The binder covered a surface of the MepB protein from Lishizhenia that ran from a helix and loop near the N-terminus, across several strands bearing hydrophobic side chains, to the C-terminal tail. It was an antibody Fv, made of the variable domains of a heavy chain (HC) and a light chain (LC).

Target sequence: MISSFKLIFNNLNNYVEETESKEYWSSRFEVNQTHFLGRKSKKTPTKKGEFVTLWKRVQGKTHPFEQKDKLDFVVILNQEESGYFLFSKSVLTEKGIIQSSGTKGKCGFRLYFPHEKELNKQASKTQLWQKDYYHSLP

Starting Fv: VH: QVQLVQSGAEVKKPGASVKVSCKASGYTFTKYLMNWVRQAPGQGLEWIGVILISEDMPWLDQKFKDRVTITVDKSTSTAYMELSSLRSEDTAVYYCARHLKGQTIAPYWGQGTLVTVSS VL: EIVLTQSPATLSLSPGERATLSCRASESVSSRDTSALNWFQQKPGQPPKLLIHANKPLDSGVPSRFSGSGSGTDFTLTISSLEPEDFAVYFCQQGRFTTSTFGGGTKVEIK

The two are predicted to dock like this:
């Protein structure tokens, strides 16, 4: 878990594995005062692409992250660890994943890495905007 | 074709500041990372920092954290590196370098800007 | 922080000879079957030029006499038969998303 994120950010600090969502490598860490949420997405049996959870617990219930939360980026490794998405809070807010006054937010979302083929129209639109945030691992 | 064109050489006194520019062309400026690297005369390469241009988010080597400001002007496709409180040991050629899309390797370099700090 | 140590600092050779340049990382830079270790060539008055990306020549313009090898912490740049244009300084480099590190360099000079 941490070793895979160190391949991206070898100077990461204050690494914490979360107690929930361990199957998605739910974690937090810092890089030079920049706050990151770490995740690893998973393939699902019946759908193309991958899925990841992105939520916090508020009063015992799952809740989307919010624009006011102390986080700057979400880094999401694909299941095979061949690459990752790096999304800023502002991008995820614009896309309706992080809650703001204008968006409800989501507790998880689908990822379509650039190598995914033969996607339906909606998934292709999602892949198109996501690919600008994709980075391959060495 | 990718081009990175840097501002001209500068001569500064100790304690002053310098701001080096790097104008990019031939690609979509905001979709890439931009590095700054320096090289003192007869010495090796020293990484200063990087900026994720789309987010205006810089990361600096700790050695430079308090003296370097990395910024961009997206409307002119220009990156800037400002180094303050100049010392004689800051005399170097300063380079901007652009990553390949979706990678951490930077094959595209500016021509370099010589900054000389002398009394 | 990853420290890259290059040796030797200077390599004095004649054209046609084999050059072997070493780079040692303070911690592993390999992931699965890949390495994040790159090699640059620099001639006087010029910016660095990328030769090797992840132990393999990156650009079509890089002659086949250049090769990278190694894994983990120990890496080698080999020039099988030196040409006059190969007398330059060579840097190893590793890069992560938010950091980059260069070795101190190896100067390959004419004997």
């Amino acid at each position: 878990m941490i070793s895979s994120f160190k391949l991206i950010f070898n100077n990461l600090n204050n690494y914490v594995e979360e107690t929930e969502s361990k199957e998605y490598w739910s974690s937090r860490f810092e890089v030079n005062q920049t706050h990151f949420l770490g995740r690893k997405s998973k393939k699902t049996p019946t759908k193309k692409g991958e899925f990841v959870t992105l939520w916090k617990r508020v009063q015992g219930k799952t809740h989307p992250f919010e624009q006011k939360d102390k986080l700057d980026f979400v880094v999401i490794l694909n299941q095979e660890e061949s690459g990752y998405f790096l999304f800023s809070k502002s991008v995820l807010t614009e896309k309706g994943i992080i809650q703001s006054s204008g968006t409800k937010g989501k507790c998880g979302f689908r990822l379509y890495f650039p190598h995914e083929k033969e996607l339906n129209k909606q998934a292709s639109k999602t892949q198109l905007w996501q690919k600008d945030y994709y980075h391959s691992l060495p | 074709q990718v081009q990175l064109v840097q501002s001209g050489a500068e001569v500064k006194k100790p304690g002053a500041s310098v701001k080096v520019s790097c104008k990019a062309s031939g690609y979509t400026f905001t979709k890439y990372l931009m590095n700054w690297v320096r090289q003192a005369p007869g010495q090796g390469l020293e990484w200063i920092g990087v900026i994720l241009i789309s987010e205006d988010m810089p990361w600096l080597d700790q050695k430079f954290k308090d003296r370097v400001t990395i910024t961009v002007d997206k409307s002119t496709s220009t990156a800037y590196m400002e180094l303050s409180s100049l010392r004689s040991e800051d005399t170097a050629v300063y380079y901007c370098a652009r990553h390949l899309k979706g990678q951490t390797i930077a094959p595209y370099w500016g021509q370099g800007t010589l900054v000389t700090v002398s009394s | 922080e990853i420290v890259l140590t290059q040796s030797p600092a200077t390599l004095s050779l004649s054209p046609g000879e084999r050059a072997t340049l070493s780079c040692r990382a303070s911690e592993s830079v390999s992931s699965r079957d890949t390495s994040a270790l790159n090699w640059f060539q620099q001639k006087p008055g010029q910016p660095p030029k990328l030769l090797i990306h992840a132990n393999k020549p990156l650009d079509s313009g890089v002659p086949s006499r250049f090769s990278g090898s190694g894994s983990g912490t120990d890496f080698t740049l080999t020039i099988s038969s030196l040409e006059p244009e190969d007398f330059a300084v060579y840097f190893c480099q590793q890069g992560r998303f938010t950091t980059s590190t260069f070795g101190g360099g190896t100067k390959v000079e004419i004997k």

All structures and outcomes here came from computer prediction, not measurement, and real binding may differ. Numbering is sequential along each chain and follows no antibody scheme. Binder residues are marked HC or LC, and unmarked residues belong to the target. Each candidate was built on the current lead, initially the starting Fv, and compared with it.

## Candidate 1: a histidine in CDR-L1

LC T34H came out ahead in the prediction and became the current lead. LC Thr34 had rested against Pro138, the target's last residue, and hydrogen-bonded to its backbone. The histidine kept both interactions, added packing against Leu7 and Leu137, and formed a hydrogen bond to the backbone of Glu81. A flat ring with polar nitrogens probably suited a spot where nonpolar side chains lay beside exposed backbone.

Nearby, LC Ala54 settled against Pro138. LC Arg32 traded its hydrogen bonds to the backbone of Glu80 and Glu81 for a salt bridge with Glu81, though it also approached the positively charged Lys40.

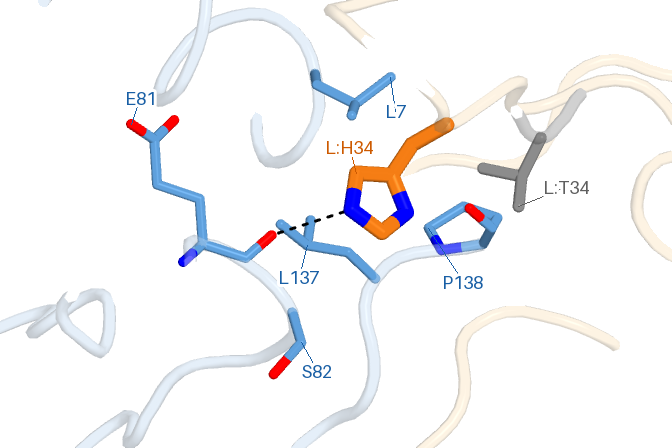
LC T34H, with the old side chain in gray, the new one in orange, and target residues including Leu7, Glu81, Leu137 and Pro138 in blue. Only one of the repeated predictions is pictured each time, with dashes for its possible hydrogen bonds; the text goes by what most predictions agree on, which may be fewer bonds.

## Candidate 2: across the heavy-chain loops

With HC K31D + E55M + G102D + T104Q, the design ranked far worse and was dropped. The model could not place it reliably, leaving only the old contacts to reason from. HC Lys31 had formed a salt bridge with Asp132, which an aspartate would be expected to repel. HC Glu55 had packed on Phe73 and hydrogen-bonded to Ser88, a bond methionine would replace poorly. HC Gly102 in CDR-H3 had paired backbone to backbone with Ser136, while HC Thr104 only grazed Tyr84. No single change could be blamed.

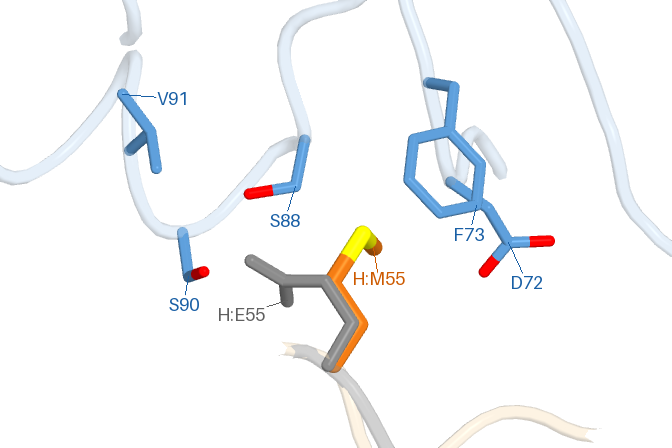
HC E55M, laid onto the earlier design's pose, beside target Phe73, Ser88 and Ser90.

## Candidate 3: an extra methyl group in CDR-L1

LC V29I was predicted to be neutral, so the lead stayed. Valine and isoleucine alike only brushed Leu7, suggesting that the added bulk found little to grip. LC Arg96 lost a hydrogen bond to Asn10 at no apparent cost.

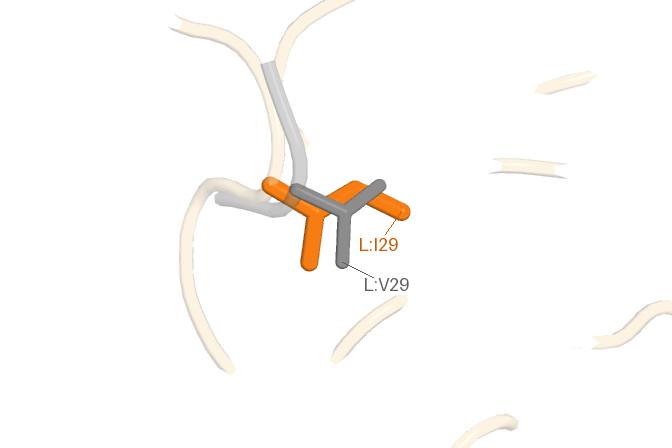
LC V29I, with no target residue near enough to be drawn.

## Candidate 4: an amide in CDR-H2

HC M57Q ranked better and was carried forward. Glutamine lay against Phe73 just as methionine had. Its amide may have been more comfortable at a partly exposed position, but the contacts did not explain the gain. Some even disappeared, including a salt bridge from HC Lys101 to Asp132 and the hydrogen bond from LC Arg96 to Asn10.

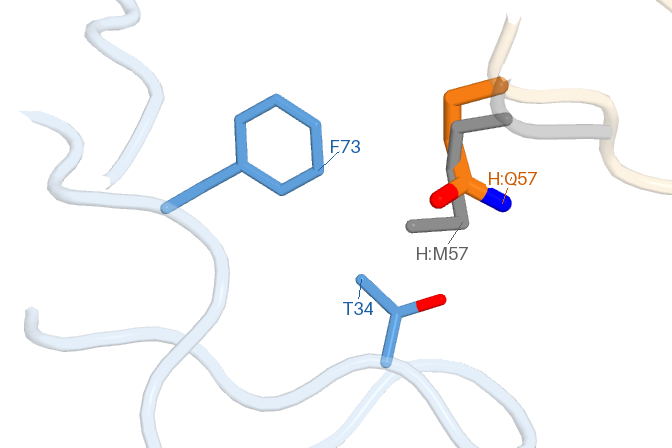
HC M57Q with target Thr34 and Phe73.

## Candidate 5: across the light-chain loops

LC E27T + R32K + A54L + T98R was far less likely to bind, by the model, and was discarded. No dependable pose emerged. In the lead, LC Thr98 in CDR-L3 had nestled against Phe9 and Val31 while hydrogen-bonding to Asn11, so a long, charged arginine may have fitted badly there. Leucine could likewise have crowded Pro138, where LC Ala54 had packed. LC Glu27 had scarcely reached Lys6, and lysine retained the charge with which LC Arg32 had paired with Glu81. The individual effects could not be separated.

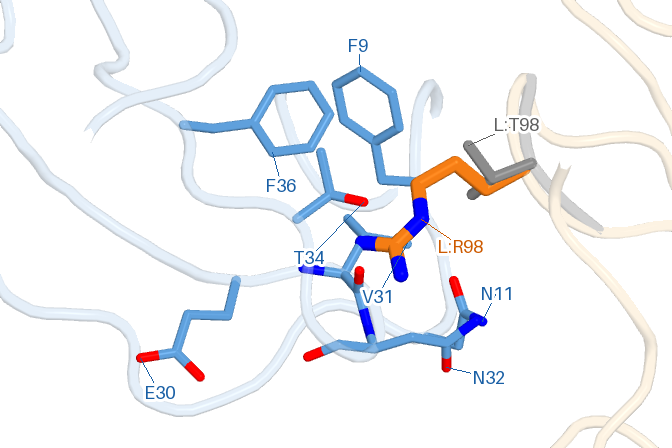
LC T98R, superimposed on the earlier design's pose, among target Phe9, Asn11 and Val31.

## Candidate 6: a leucine isomer in CDR-H2

HC L52I came out far behind in the prediction, and leucine was retained. Both side chains packed on Phe73. Elsewhere, LC Phe97 lost touch with Tyr84 and HC Lys101 regained its salt bridge with Asp132, shifts that hardly accounted for so large a drop. Isoleucine branches closer to the backbone than leucine does, which may have disturbed the loop or its fit against the ring.

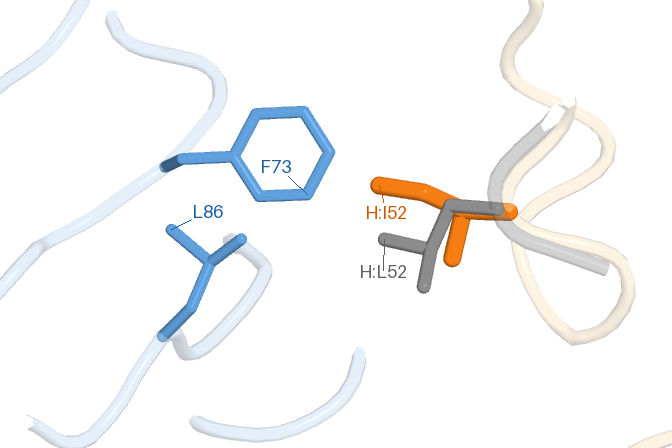
HC L52I next to target Phe73 and Leu86.

## Candidate 7: one aromatic for another

HC W59Y was predicted to be strongly deleterious and was not kept. HC Trp59, in CDR-H2, had packed on Phe73 and hydrogen-bonded to Thr34, while the tyrosine version could not be positioned with confidence. Tyrosine has a smaller ring system and holds its polar group elsewhere, so it probably could not serve both partners as the indole had.

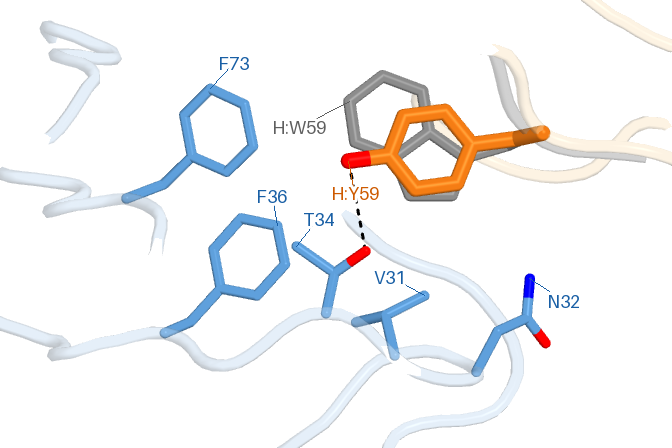
HC W59Y with target Val31, Thr34, Phe36 and Phe73.

## Candidate 8: aliphatic side chains on both chains

Combining HC W59L + G102A with LC V29M + R96L gave a design that ranked far worse, leaving the lead in place. HC Leu59 packed on Thr34 and Phe36 but lacked the tryptophan's hydrogen bond and its contact with Phe73. HC Ala102 lost the hydrogen bonds to Ser136, and LC Met29 remained marginal to Leu7.

In CDR-L3, LC Leu96 gave up the arginine's hydrogen bonds to the backbone of Lys6 and Leu7, along with its packing on Asn10, and reached Leu137 and Pro138. LC Phe97 lost its backbone bond to Ile8, and LC His34 its bond to Pro138. Given candidate 7, removing the tryptophan was a plausible cause, though not an isolated one.

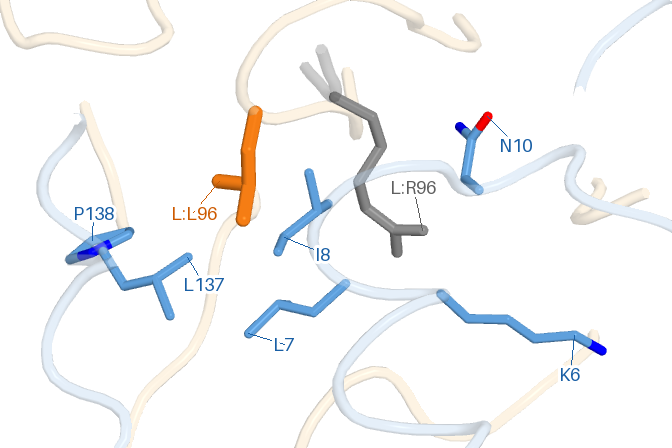
LC R96L with target Lys6, Leu7, Ile8, Asn10, Leu137 and Pro138.

## Candidate 9: smaller residues in CDR-L1 and CDR-L3

By the model, LC V29A + R96G was more likely to bind, and it became the current lead. LC Ala29 only skimmed Leu7, like the valine before it. Glycine surrendered the arginine's hydrogen bonds and its packing on Leu7, Ile8 and Asn10, keeping just a faint touch on the last two. Meanwhile HC Trp59 gained contact with Val31, LC Arg32 packed on Glu81, and HC Gly102 shed a hydrogen bond to Ser136.

Less bulk, or glycine's backbone freedom, may have let the loops settle better, although neither change was tested alone. A residue with many contacts had proved replaceable.

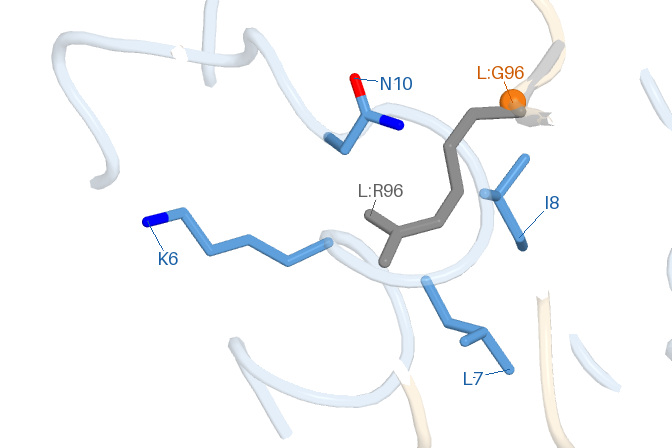
LC R96G beside target Lys6, Leu7, Ile8 and Asn10.

## Candidate 10: CDR-L1 and both third loops

HC L100Q together with LC S31Y + R32K + S100G was predicted to be beneficial, and the whole set was carried forward. LC Ser31 had packed on Leu7. Tyrosine instead lay along Ser3 and Ser4 and hydrogen-bonded to Ser4 and Glu81, linking the N-terminal helix to a neighboring loop. LC Lys32 kept the salt bridge with Glu81, giving up the arginine's packing there but also its unfavorable closeness to Lys40.

Neither HC position 100 nor LC position 100 made lasting contact with the target, before or after. Hydrogen bonds also appeared from HC Glu55 to Ser90 and from LC Thr99 to Asn10. The CDR-L1 changes offered the most visible explanation, but the credit belonged to the group.

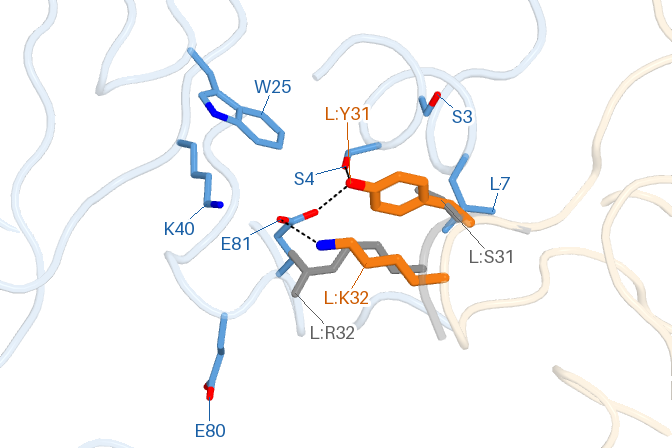
LC S31Y + R32K with target Ser3, Ser4, Leu7, Lys40 and Glu81.

## Candidate 11: an isomer in CDR-H3

HC I105L ranked about level with the lead and was not adopted. Neither side chain engaged the target consistently, which probably explained the tolerance. LC Tyr31 picked up packing on Leu7 and Glu81 without any evident benefit.

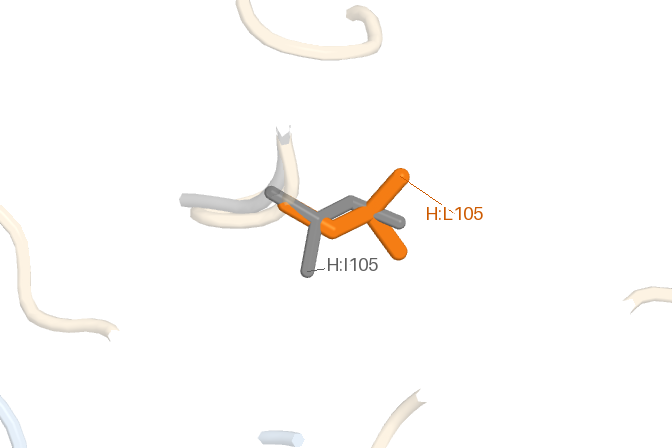
HC I105L, shown without target residues because none lay close enough.

## Candidate 12: CDR-H3 and CDR-L3

The prediction was essentially unchanged by HC G102A with LC F97M, so the lead stood. HC Ala102 preserved the backbone pairing with Ser136 and added a hydrogen bond, indicating that alanine could fit there despite candidate 8. LC Met97 kept the backbone bond to Ile8 and, like phenylalanine, packed on Phe9, Tyr84, Leu86 and His135. It lost the packing on Ile8, and LC His53 drew away from Pro138. A flexible nonpolar chain seemed able to stand in for the ring, at least in this pairing.

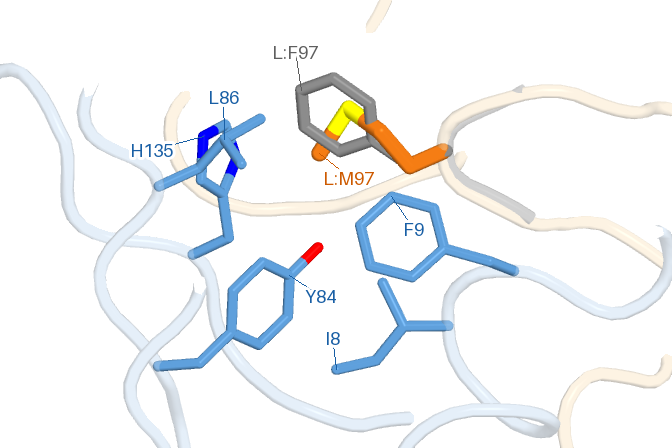
LC F97M among target Ile8, Phe9, Tyr84, Leu86 and His135.

## Candidate 13: aromatics in CDR-L1

LC Y31F + S35Y came out even in the prediction and was set aside. Without the hydroxyl, LC Phe31 made no hydrogen bond to Ser4 or Glu81 and packed only on Ser3. LC Tyr35 hardly reached Pro138, as had been true of the serine. Unless the changes offset each other, the hydrogen bonds of LC Tyr31 mattered less than their appearance suggested.

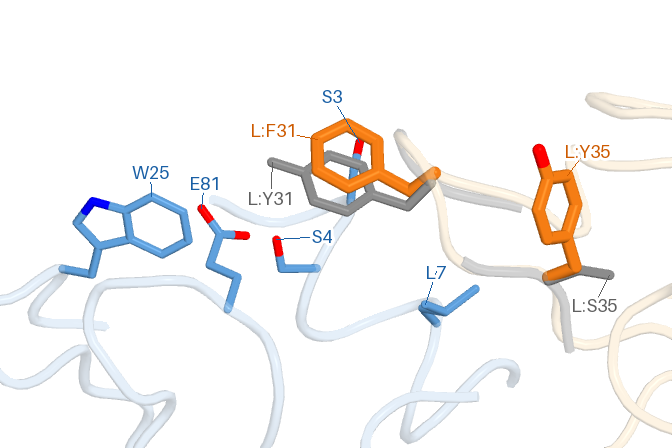
LC Y31F + S35Y with target Ser3, Ser4, Leu7 and Glu81.

## Candidate 14: a threonine in CDR-L1

LC A36T ranked neither better nor worse, and the lead was retained. Alanine had only grazed Leu7 and Pro138, whereas threonine packed on Leu7, as LC Tyr31 now did too. Those gains may have been balanced by the loss of a salt bridge from LC Glu27 to Lys6 and of LC Thr99's packing on Asn10.

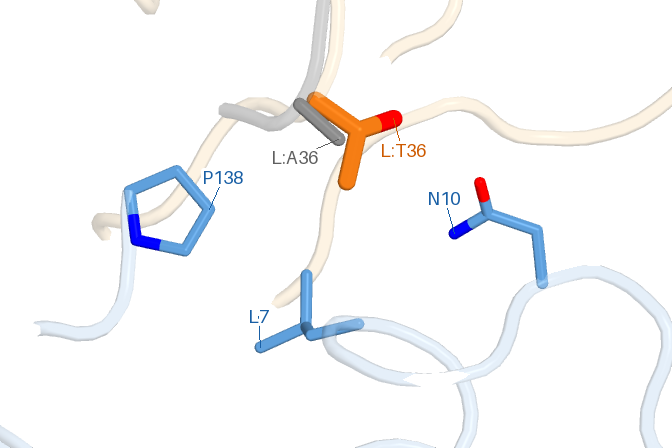
LC A36T near target Leu7, Asn10 and Pro138.

## What the predictions favored

Candidate 10 was the best design overall, ranking far better than the starting Fv with a confidently modelled interface. It carried HC M57Q + L100Q and LC V29A + S31Y + R32K + T34H + R96G + S100G.

Final Fv: VH: QVQLVQSGAEVKKPGASVKVSCKASGYTFTKYLMNWVRQAPGQGLEWIGVILISEDQPWLDQKFKDRVTITVDKSTSTAYMELSSLRSEDTAVYYCARHQKGQTIAPYWGQGTLVTVSS VL: EIVLTQSPATLSLSPGERATLSCRASESASYKDHSALNWFQQKPGQPPKLLIHANKPLDSGVPSRFSGSGSGTDFTLTISSLEPEDFAVYFCQQGGFTTGTFGGGTKVEIK

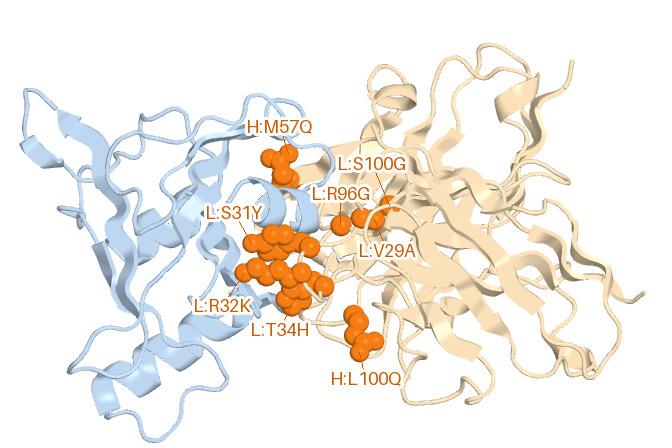
The whole final complex, with the target in pale blue, the binder in pale orange, and side chains that differ from the start as orange spheres.

Around Phe73, the predictions favored precise shapes: HC Leu52 against the ring, and HC Trp59 spanning Val31, Thr34 and Phe73 with a hydrogen bond to Thr34. Glutamine was preferred to methionine at HC 57, and HC Glu55 supplied hydrogen bonds to Ser88 and Ser90.

The patch of Phe9, Tyr84, Leu86 and His135 took a large nonpolar side chain at LC 97, flanked by glycine at LC 96 and small polar threonines at LC 98 and 99 facing Asn11 and Asn10. Near the target's termini, the model favored LC His34 against Leu7, Leu137 and Pro138, and accepted either aromatic tried at LC 31. A small residue at HC 102 allowed backbone pairing with Ser136, while HC Lys31 and LC Lys32 complemented Asp132 and Glu81.

The clearest changes to avoid were HC L52I and HC W59Y, each conservative on paper yet very costly in the prediction. Placing an acid opposite Asp132 or an arginine at LC 98 also looked risky, though each was tried only within a group. Enlarging side chains that scarcely reached the target brought no predicted gain.